# A nanobody on the helices of a Desulfovibrio helix-turn-helix protein

The target was a helix-turn-helix protein from Desulfovibrio, possibly a single domain of a longer chain. The binding site lay mainly along two helical stretches, where an isoleucine and several alanines formed a nonpolar surface bordered by charged residues.

Target sequence: MAEKRNKSDAFGTVLRIYRQERNLMQEQLSERVDVVRSFICTLESGKKQPSLDMVFRLAAALGVKPGELVDAVAARLAK

Starting nanobody (VHH) sequence: QVQLVETGGGLVQAGGSLRLSCVASGGTDDILKMGWFRQAPGKERDFVAGILIAVGSTYYQDSVKGRFTISRDNAKNTVYLQMNSLKPEDTAVYYCKALPFLDSRSTRVGRVWGRGTLVTVSS

Co-folded model of the target and the binder:
Amino acid sequence: MAEKRNKSDAFGTVLRIYRQERNLMQEQLSERVDVVRSFICTLESGKKQPSLDMVFRLAAALGVKPGELVDAVAARLAK
Amino acid sequence: QVQLVETGGGLVQAGGSLRLSCVASGGTDDILKMGWFRQAPGKERDFVAGILIAVGSTYYQDSVKGRFTISRDNAKNTVYLQMNSLKPEDTAVYYCKALPFLDSRSTRVGRVWGRGTLVTVSS
Repeated sequence: MAEKRNKSDAFGTVLRIYRQERNLMQEQLSERVDVVRSFICTLESGKKQPSLDMVFRLAAALGVKPGELVDAVAARLAK
Repeated sequence: QVQLVETGGGLVQAGGSLRLSCVASGGTDDILKMGWFRQAPGKERDFVAGILIAVGSTYYQDSVKGRFTISRDNAKNTVYLQMNSLKPEDTAVYYCKALPFLDSRSTRVGRVWGRGTLVTVSS
């Protein structure tokens, strides 16, 4: 339970960092991955874990390889 | 706040090597990723190489893969770019960049950049 929330929180933080680095609003990112804005908000707040498919789609929308997003989550958890 | 200082630029002949250093200071425990970008005259800043500080994973632009190596020394808060087999096309001002960890309360100051170091590769 706590370990699962830690990964969801870490993914949310990483997603927000990468989105903001690209000067994207949540609405703009949501449009790129064909979801509603509230779903991006839910991911960034750590309330849900993304599916593997969503990780791939978010990485493409952010212009990075999916492995970089996973590595960045690992880096956040190591801190 | 994080400050970045690049060193190691200079003039080198084609085929030569240079090693750039980027020393980070001030709040360095908050850095997620550091990297190198370059800006040739009349062009935009282009990504060169990056490293995720805590885990050591590295990423390269295709044009430099196999020739350039990014590495870190976390004890010194320093990231290096070893540039081998340099070409005139590598001539640029090289900038170090830090991508810090953000929380919901951080103001976004933008990306943290160094002032740059000039690399000139002559034919």

All structures and outcomes described here were predicted by a structural model and were not verified by experiment. Residues are numbered sequentially along each chain, without an antibody numbering scheme.

All three of the nanobody's binding loops met the target at the start. CDR1 reached target Ile17, Glu68, Ala72 and Lys79, and CDR2 lay along the helix from Glu68 to Ala75. CDR3 covered the stretch from Arg16 to Glu21 and extended to Arg76 and Lys79. In each round, a script made one or two substitutions in the baseline, the best design up to that point, and the variant was compared with it.

## CDR1 and CDR3 beside the target's glutamates

Round 1 introduced K33Y in CDR1, and computed binding went down sharply. Binder Lys33 had formed a salt bridge with target Glu68, whereas the tyrosine variant could not be placed on the target with confidence. Losing the positive charge was a plausible cause, although the rigid ring may also have fitted poorly where a flexible chain had been.

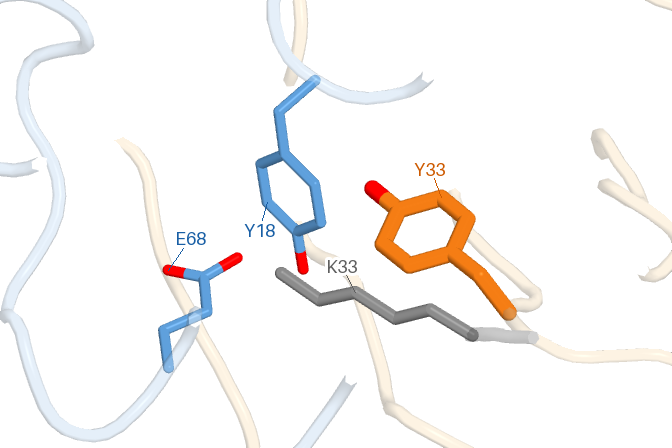
The K33Y substitution, with the old side chain in gray, the new one in orange, and target Tyr18 and Glu68 in blue. Here and below, any dashes link polar atoms that lie close in one sampled model; a bond that most other predictions lack is treated as absent in the text.

Round 2 made V109I/R111Q in CDR3, and the pair ranked better than the baseline. Neither Val109 nor Arg111 had held a steady contact with the target. The new Ile109 rested against target Ile17, Gln20 and Glu21 and made a backbone hydrogen bond to Gln20, while Gln111 only grazed Glu21. Elsewhere, binder Asp30 lost its salt bridge to target Lys79. The contacts suggested that isoleucine's extra carbon helped the loop settle against the helix, but neither substitution was tested alone. Both were carried forward.

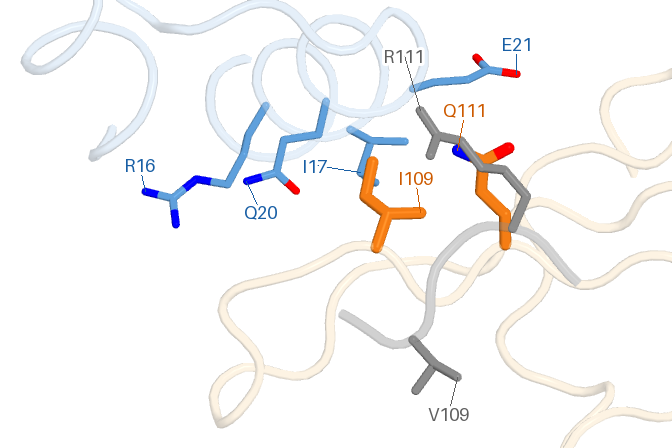
V109I/R111Q near target Arg16, Ile17, Gln20 and Glu21, with the old binder laid onto the new pose.

## Around the helix bearing Asp71

In round 3, the CDR2 substitution L52A scored far below the new baseline. Binder Leu52 had lain against target Asp71 and Ala72, and with alanine there the model found no reliable binding arrangement. A small target residue such as Ala72 leaves its partner to supply most of the bulk for close packing, and a methyl group probably could not span the gap.

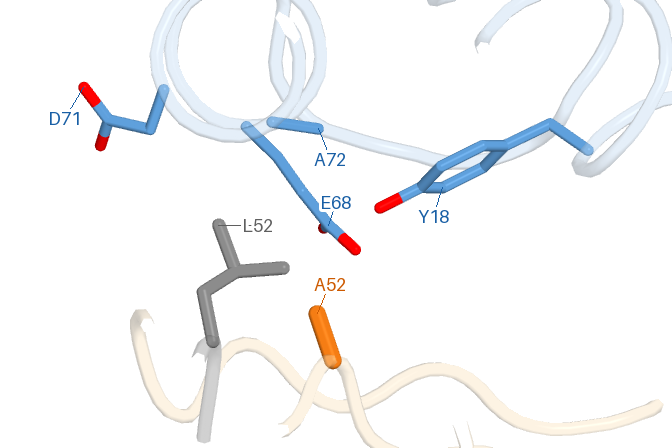
L52A with target Tyr18, Glu68, Asp71 and Ala72.

V55T, also in CDR2, followed in round 4 and was expected to reduce affinity greatly. Binder Val55 had covered target Ala74 and Ala75; the variant's placement was uncertain. Threonine has nearly the shape of valine, with a hydroxyl in place of one methyl group. The result therefore pointed to polarity, since alanine side chains offer a hydroxyl nothing to replace the water it gives up.

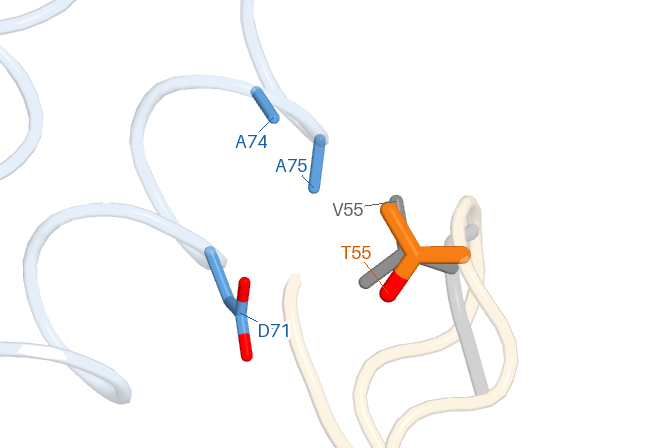
V55T with target Asp71, Ala74 and Ala75.

Round 5 combined CDR2 and CDR3 substitutions in S57E/T107F, which ranked worse. Binder Ser57 had hydrogen-bonded to target Asp71. Glu57 still touched that residue but brought one negative charge close to another. Phe107 kept the backbone hydrogen bond that Thr107 had made to target Gln20, and binder Gln111 gained packing against Glu21. Trading a hydrogen bond for repulsion seemed the likelier cause of the decline, though the two substitutions were not separated.

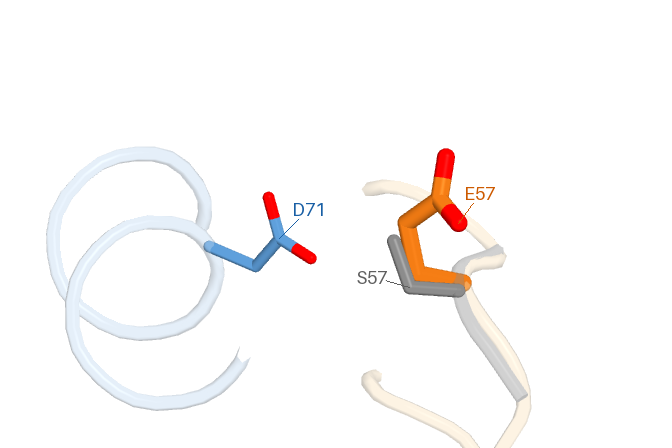
S57E beside target Asp71.

With L52N in round 6, computed binding went down steeply. The leucine's packing against target Asp71 and Ala72 gave way to a complex that could not be modelled confidently. Asparagine is branched like leucine and only somewhat smaller, which suggested that this position needed a nonpolar surface as well as reach.

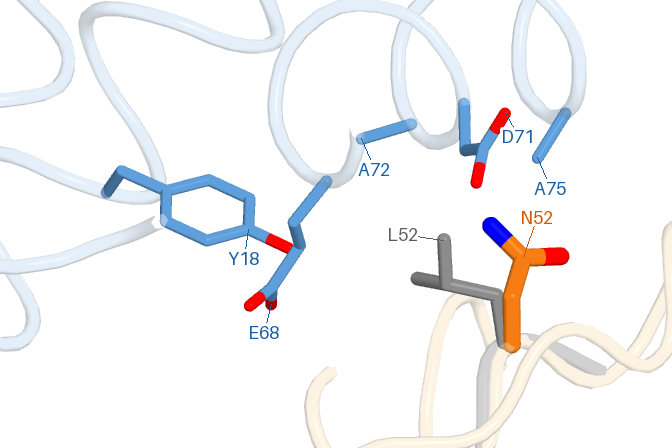
L52N among target Tyr18, Glu68, Asp71, Ala72 and Ala75, with the variant laid onto the earlier design's pose.

## Binder positions 59 and 109 on the two helices

Round 7 tested Y59F in CDR2, and the variant ranked about level with the baseline. Binder Tyr59 had leaned on target Glu68 and hydrogen-bonded to Asp71. Phenylalanine, which lacks the hydroxyl, kept only the Glu68 contact. The bond apparently added little, as often happens when water can satisfy the same groups. The baseline retained tyrosine.

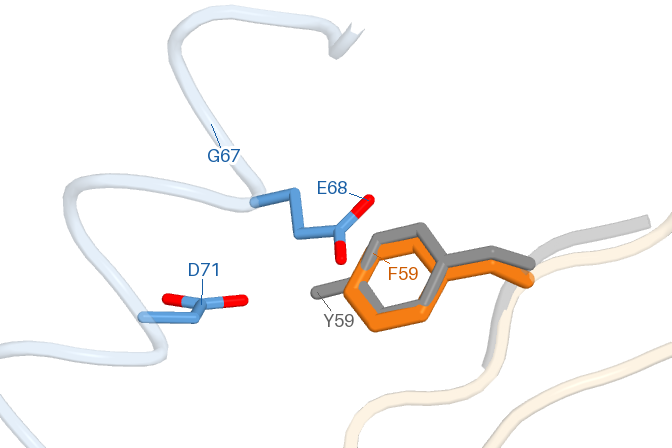
Y59F with target Gly67, Glu68 and Asp71.

Y59N/I109M, in round 8, scored far below the baseline. Binder Tyr59 had engaged target Glu68 and Asp71, and Ile109 had engaged Ile17, Gln20 and Glu21, but the variant gave no dependable structure from which to read new contacts. Asparagine removed the aromatic ring, while methionine replaced a compact, branched side chain with a flexible one. Either change, or both, could have been responsible.

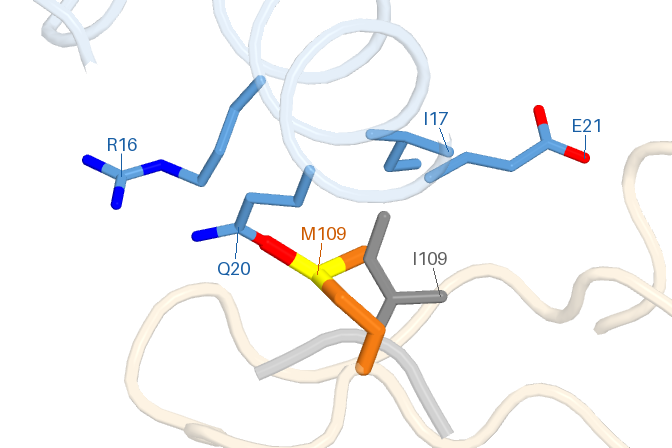
I109M with target Arg16, Ile17, Gln20 and Glu21.

Round 9 made I109S/Q111R in CDR3, a pair expected to reduce affinity. Ser109 kept neither the isoleucine's packing nor its backbone hydrogen bond to target Gln20. The restored Arg111 formed a hydrogen bond to target Asn23, in place of glutamine's faint contact with Glu21. Together with round 2, this was consistent with a need for nonpolar bulk at position 109, although a preference for glutamine over arginine at 111 also fitted both results.

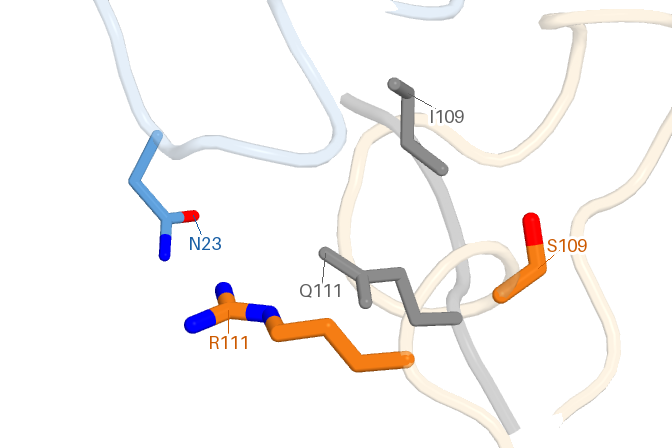
I109S/Q111R and target Asn23, with the old binder laid onto the new pose.

## The CDR2 contact over Ala72

Round 10 tried L52Y, which ranked far worse. Whereas binder Leu52 had fitted against target Asp71 and Ala72, the tyrosine variant had no well-defined position on the target. The ring could have been too large for the space, or its hydroxyl poorly accommodated.

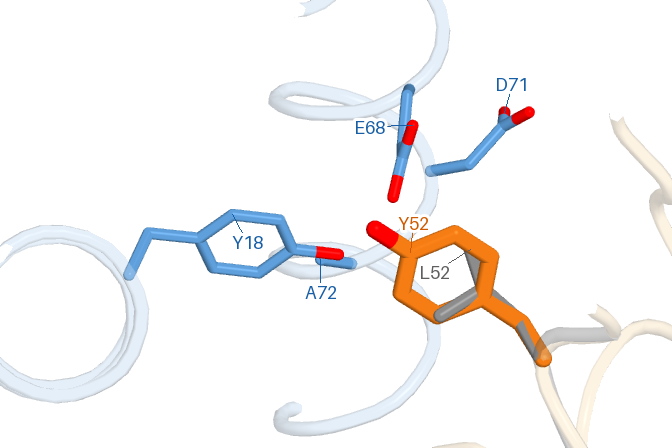
L52Y near target Tyr18, Glu68, Asp71 and Ala72, with the variant laid onto the earlier design's pose.

Round 11 tried L52F, and computed binding again went down by a wide margin. No trustworthy arrangement replaced the leucine's contacts with target Asp71 and Ala72. Because phenylalanine has no hydroxyl, the size or flatness of the ring became the simpler explanation for both aromatic variants. Hydrophobicity alone did not appear sufficient.

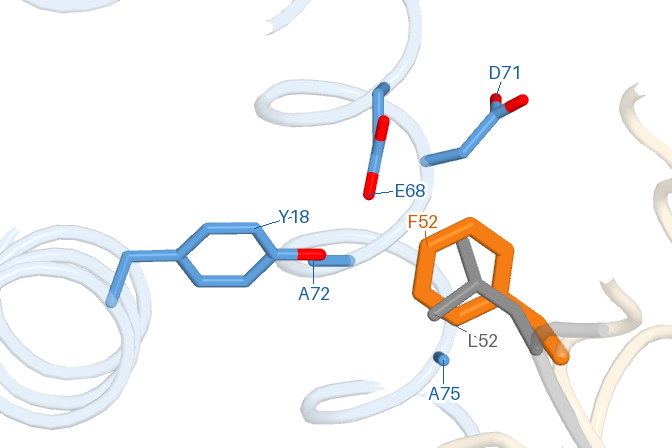
L52F with target Tyr18, Glu68, Asp71, Ala72 and Ala75.

## CDR3 from target Arg16 to Glu21

In round 12, L102P in CDR3 scored above the baseline. By this stage binder Leu102 only brushed target Arg16 and Ile17, whereas Pro102 sat against Ile17. Further along the loop, Thr107 gained a backbone hydrogen bond to target Arg16, and Gln111 gained packing against Glu21. Proline restricts the backbone, so it may have favored a loop shape that matched the helix at several points. The substitution joined V109I/R111Q in the baseline.

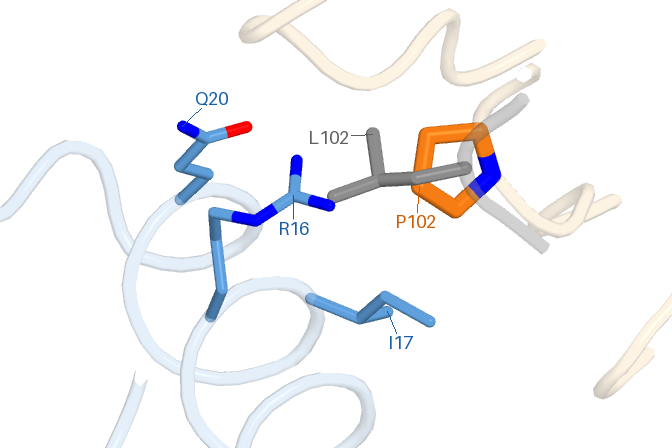
L102P with target Arg16, Ile17 and Gln20.

Round 13 introduced K97R/S106Q, both in CDR3, and left computed binding essentially unchanged. Arg97 preserved the lysine's salt bridge to target Glu21 but not its packing, and binder Gln111 also lost its packing there. Gln106 made a backbone hydrogen bond to target Arg16, which Ser106 had scarcely reached. Binder Lys33 gained a salt bridge to Glu21 but came close to the like charge of target Arg22. These gains and losses may have cancelled, and the pair was not adopted.

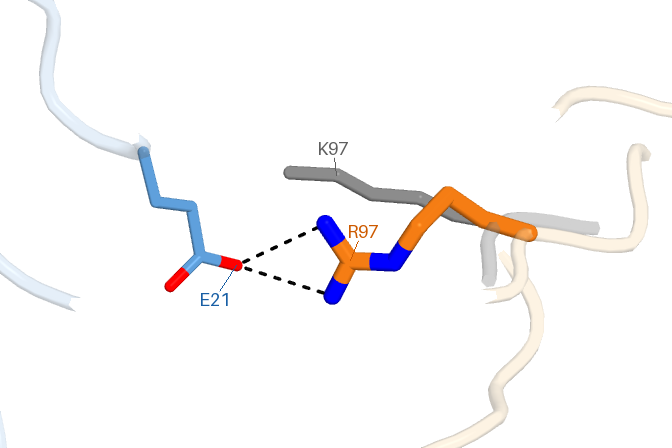
K97R beside target Glu21.

## CDR2 from target Glu68 to Lys79

A54Y, the CDR2 substitution of round 14, was expected to enhance affinity. Binder Ala54 had contacted only target Ala75. Tyr54 kept that contact and extended to Ala78 and Lys79 at the end of the helix. An aromatic ring can lie across alanine methyl groups and the hydrocarbon part of a lysine, so broader coverage probably accounted for the gain. Tyr54 entered the baseline.

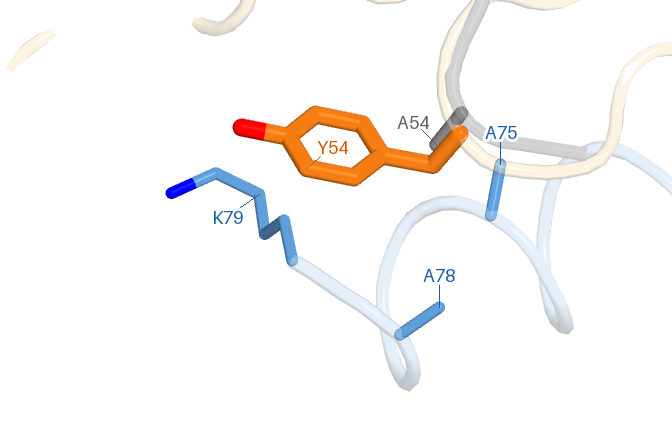
A54Y with target Ala75, Ala78 and Lys79.

Round 15 made Y59P, which ranked far worse. Pro59 made only glancing contact with target Glu68 and lacked the hydrogen bond to Asp71. In CDR3, Lys97 and Gln111 lost their packing against target Glu21, and Gln111 also lost a hydrogen bond to that residue's backbone. Binder Val55 gained contact with Asp71, and Lys33 paired with Glu21 while approaching target Arg22. Since phenylalanine had been tolerated, loss of the ring or distortion of the backbone was a likelier cause than loss of the hydroxyl.

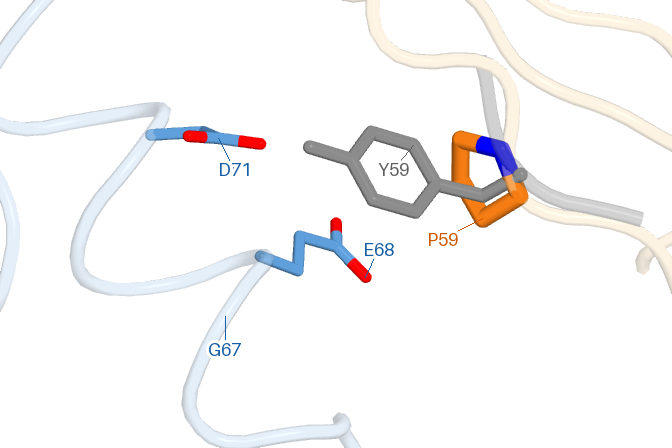
Y59P with target Gly67, Glu68 and Asp71.

With L52I in round 16, computed binding went down, though not as steeply as with the other replacements of this leucine. Ile52 still lay against target Asp71 and Ala72. Binder Gln111 lost its hydrogen bond to the Glu21 backbone, while Lys33 and Val55 gained the same contacts as in round 15. These changes did not clearly explain the result. Isoleucine branches closer to the backbone than leucine, which may have subtly altered the fit.

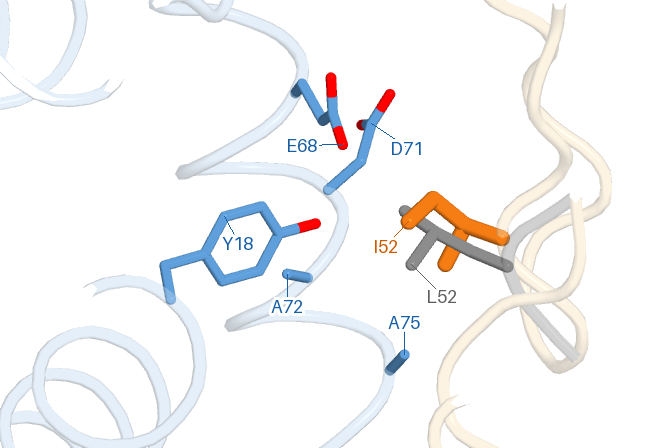
L52I with target Tyr18, Glu68, Asp71, Ala72 and Ala75.

## The interface as a whole

The best design was the baseline established in round 14. It carried A54Y/L102P/V109I/R111Q, ranked far better than the starting nanobody, and had a confidently predicted interface.

Final sequence: QVQLVETGGGLVQAGGSLRLSCVASGGTDDILKMGWFRQAPGKERDFVAGILIYVGSTYYQDSVKGRFTISRDNAKNTVYLQMNSLKPEDTAVYYCKALPFPDSRSTRIGQVWGRGTLVTVSS

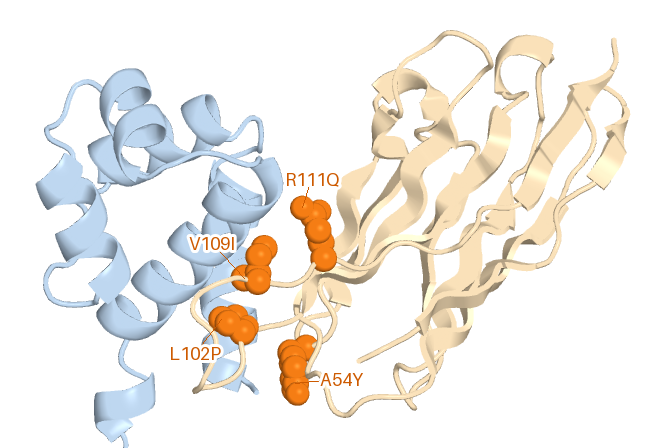
The final complex, with the target in pale blue, the binder in pale orange and the side chains that differ from the start as orange spheres.

In this complex, binder Leu32, Leu99, Phe101, Pro102 and Ile109 gathered around target Ile17. Salt bridges linked binder Asp30 to target Lys79 once more, Lys33 to Glu68, and Lys97 to Glu21. The binder's framework Lys65 lay near the target's own Lys65, a possible repulsion that no round examined.

The predictions favored a binder that covered the target's nonpolar surface with closely fitted side chains. Over the alanine-rich helix, this meant leucine at position 52, nonpolar valine at 55, and tyrosine at 54, where there appeared to be room for a ring. Position 59 accepted either tyrosine or phenylalanine. Over Ile17 and its neighbors, the predictions preferred proline at 102 and the pairing of Ile109 with Gln111. Facing the acidic residues, they supported lysine at 33, allowed lysine or arginine at 97, and were consistent with a small hydrogen-bond donor at 57.

The predictions disfavored every tested replacement of Leu52, a hydroxyl at 55, tyrosine at 33 and proline at 59. On the less certain evidence of paired substitutions, they also argued against an acidic side chain beside target Asp71, asparagine at 59, and serine or methionine at 109.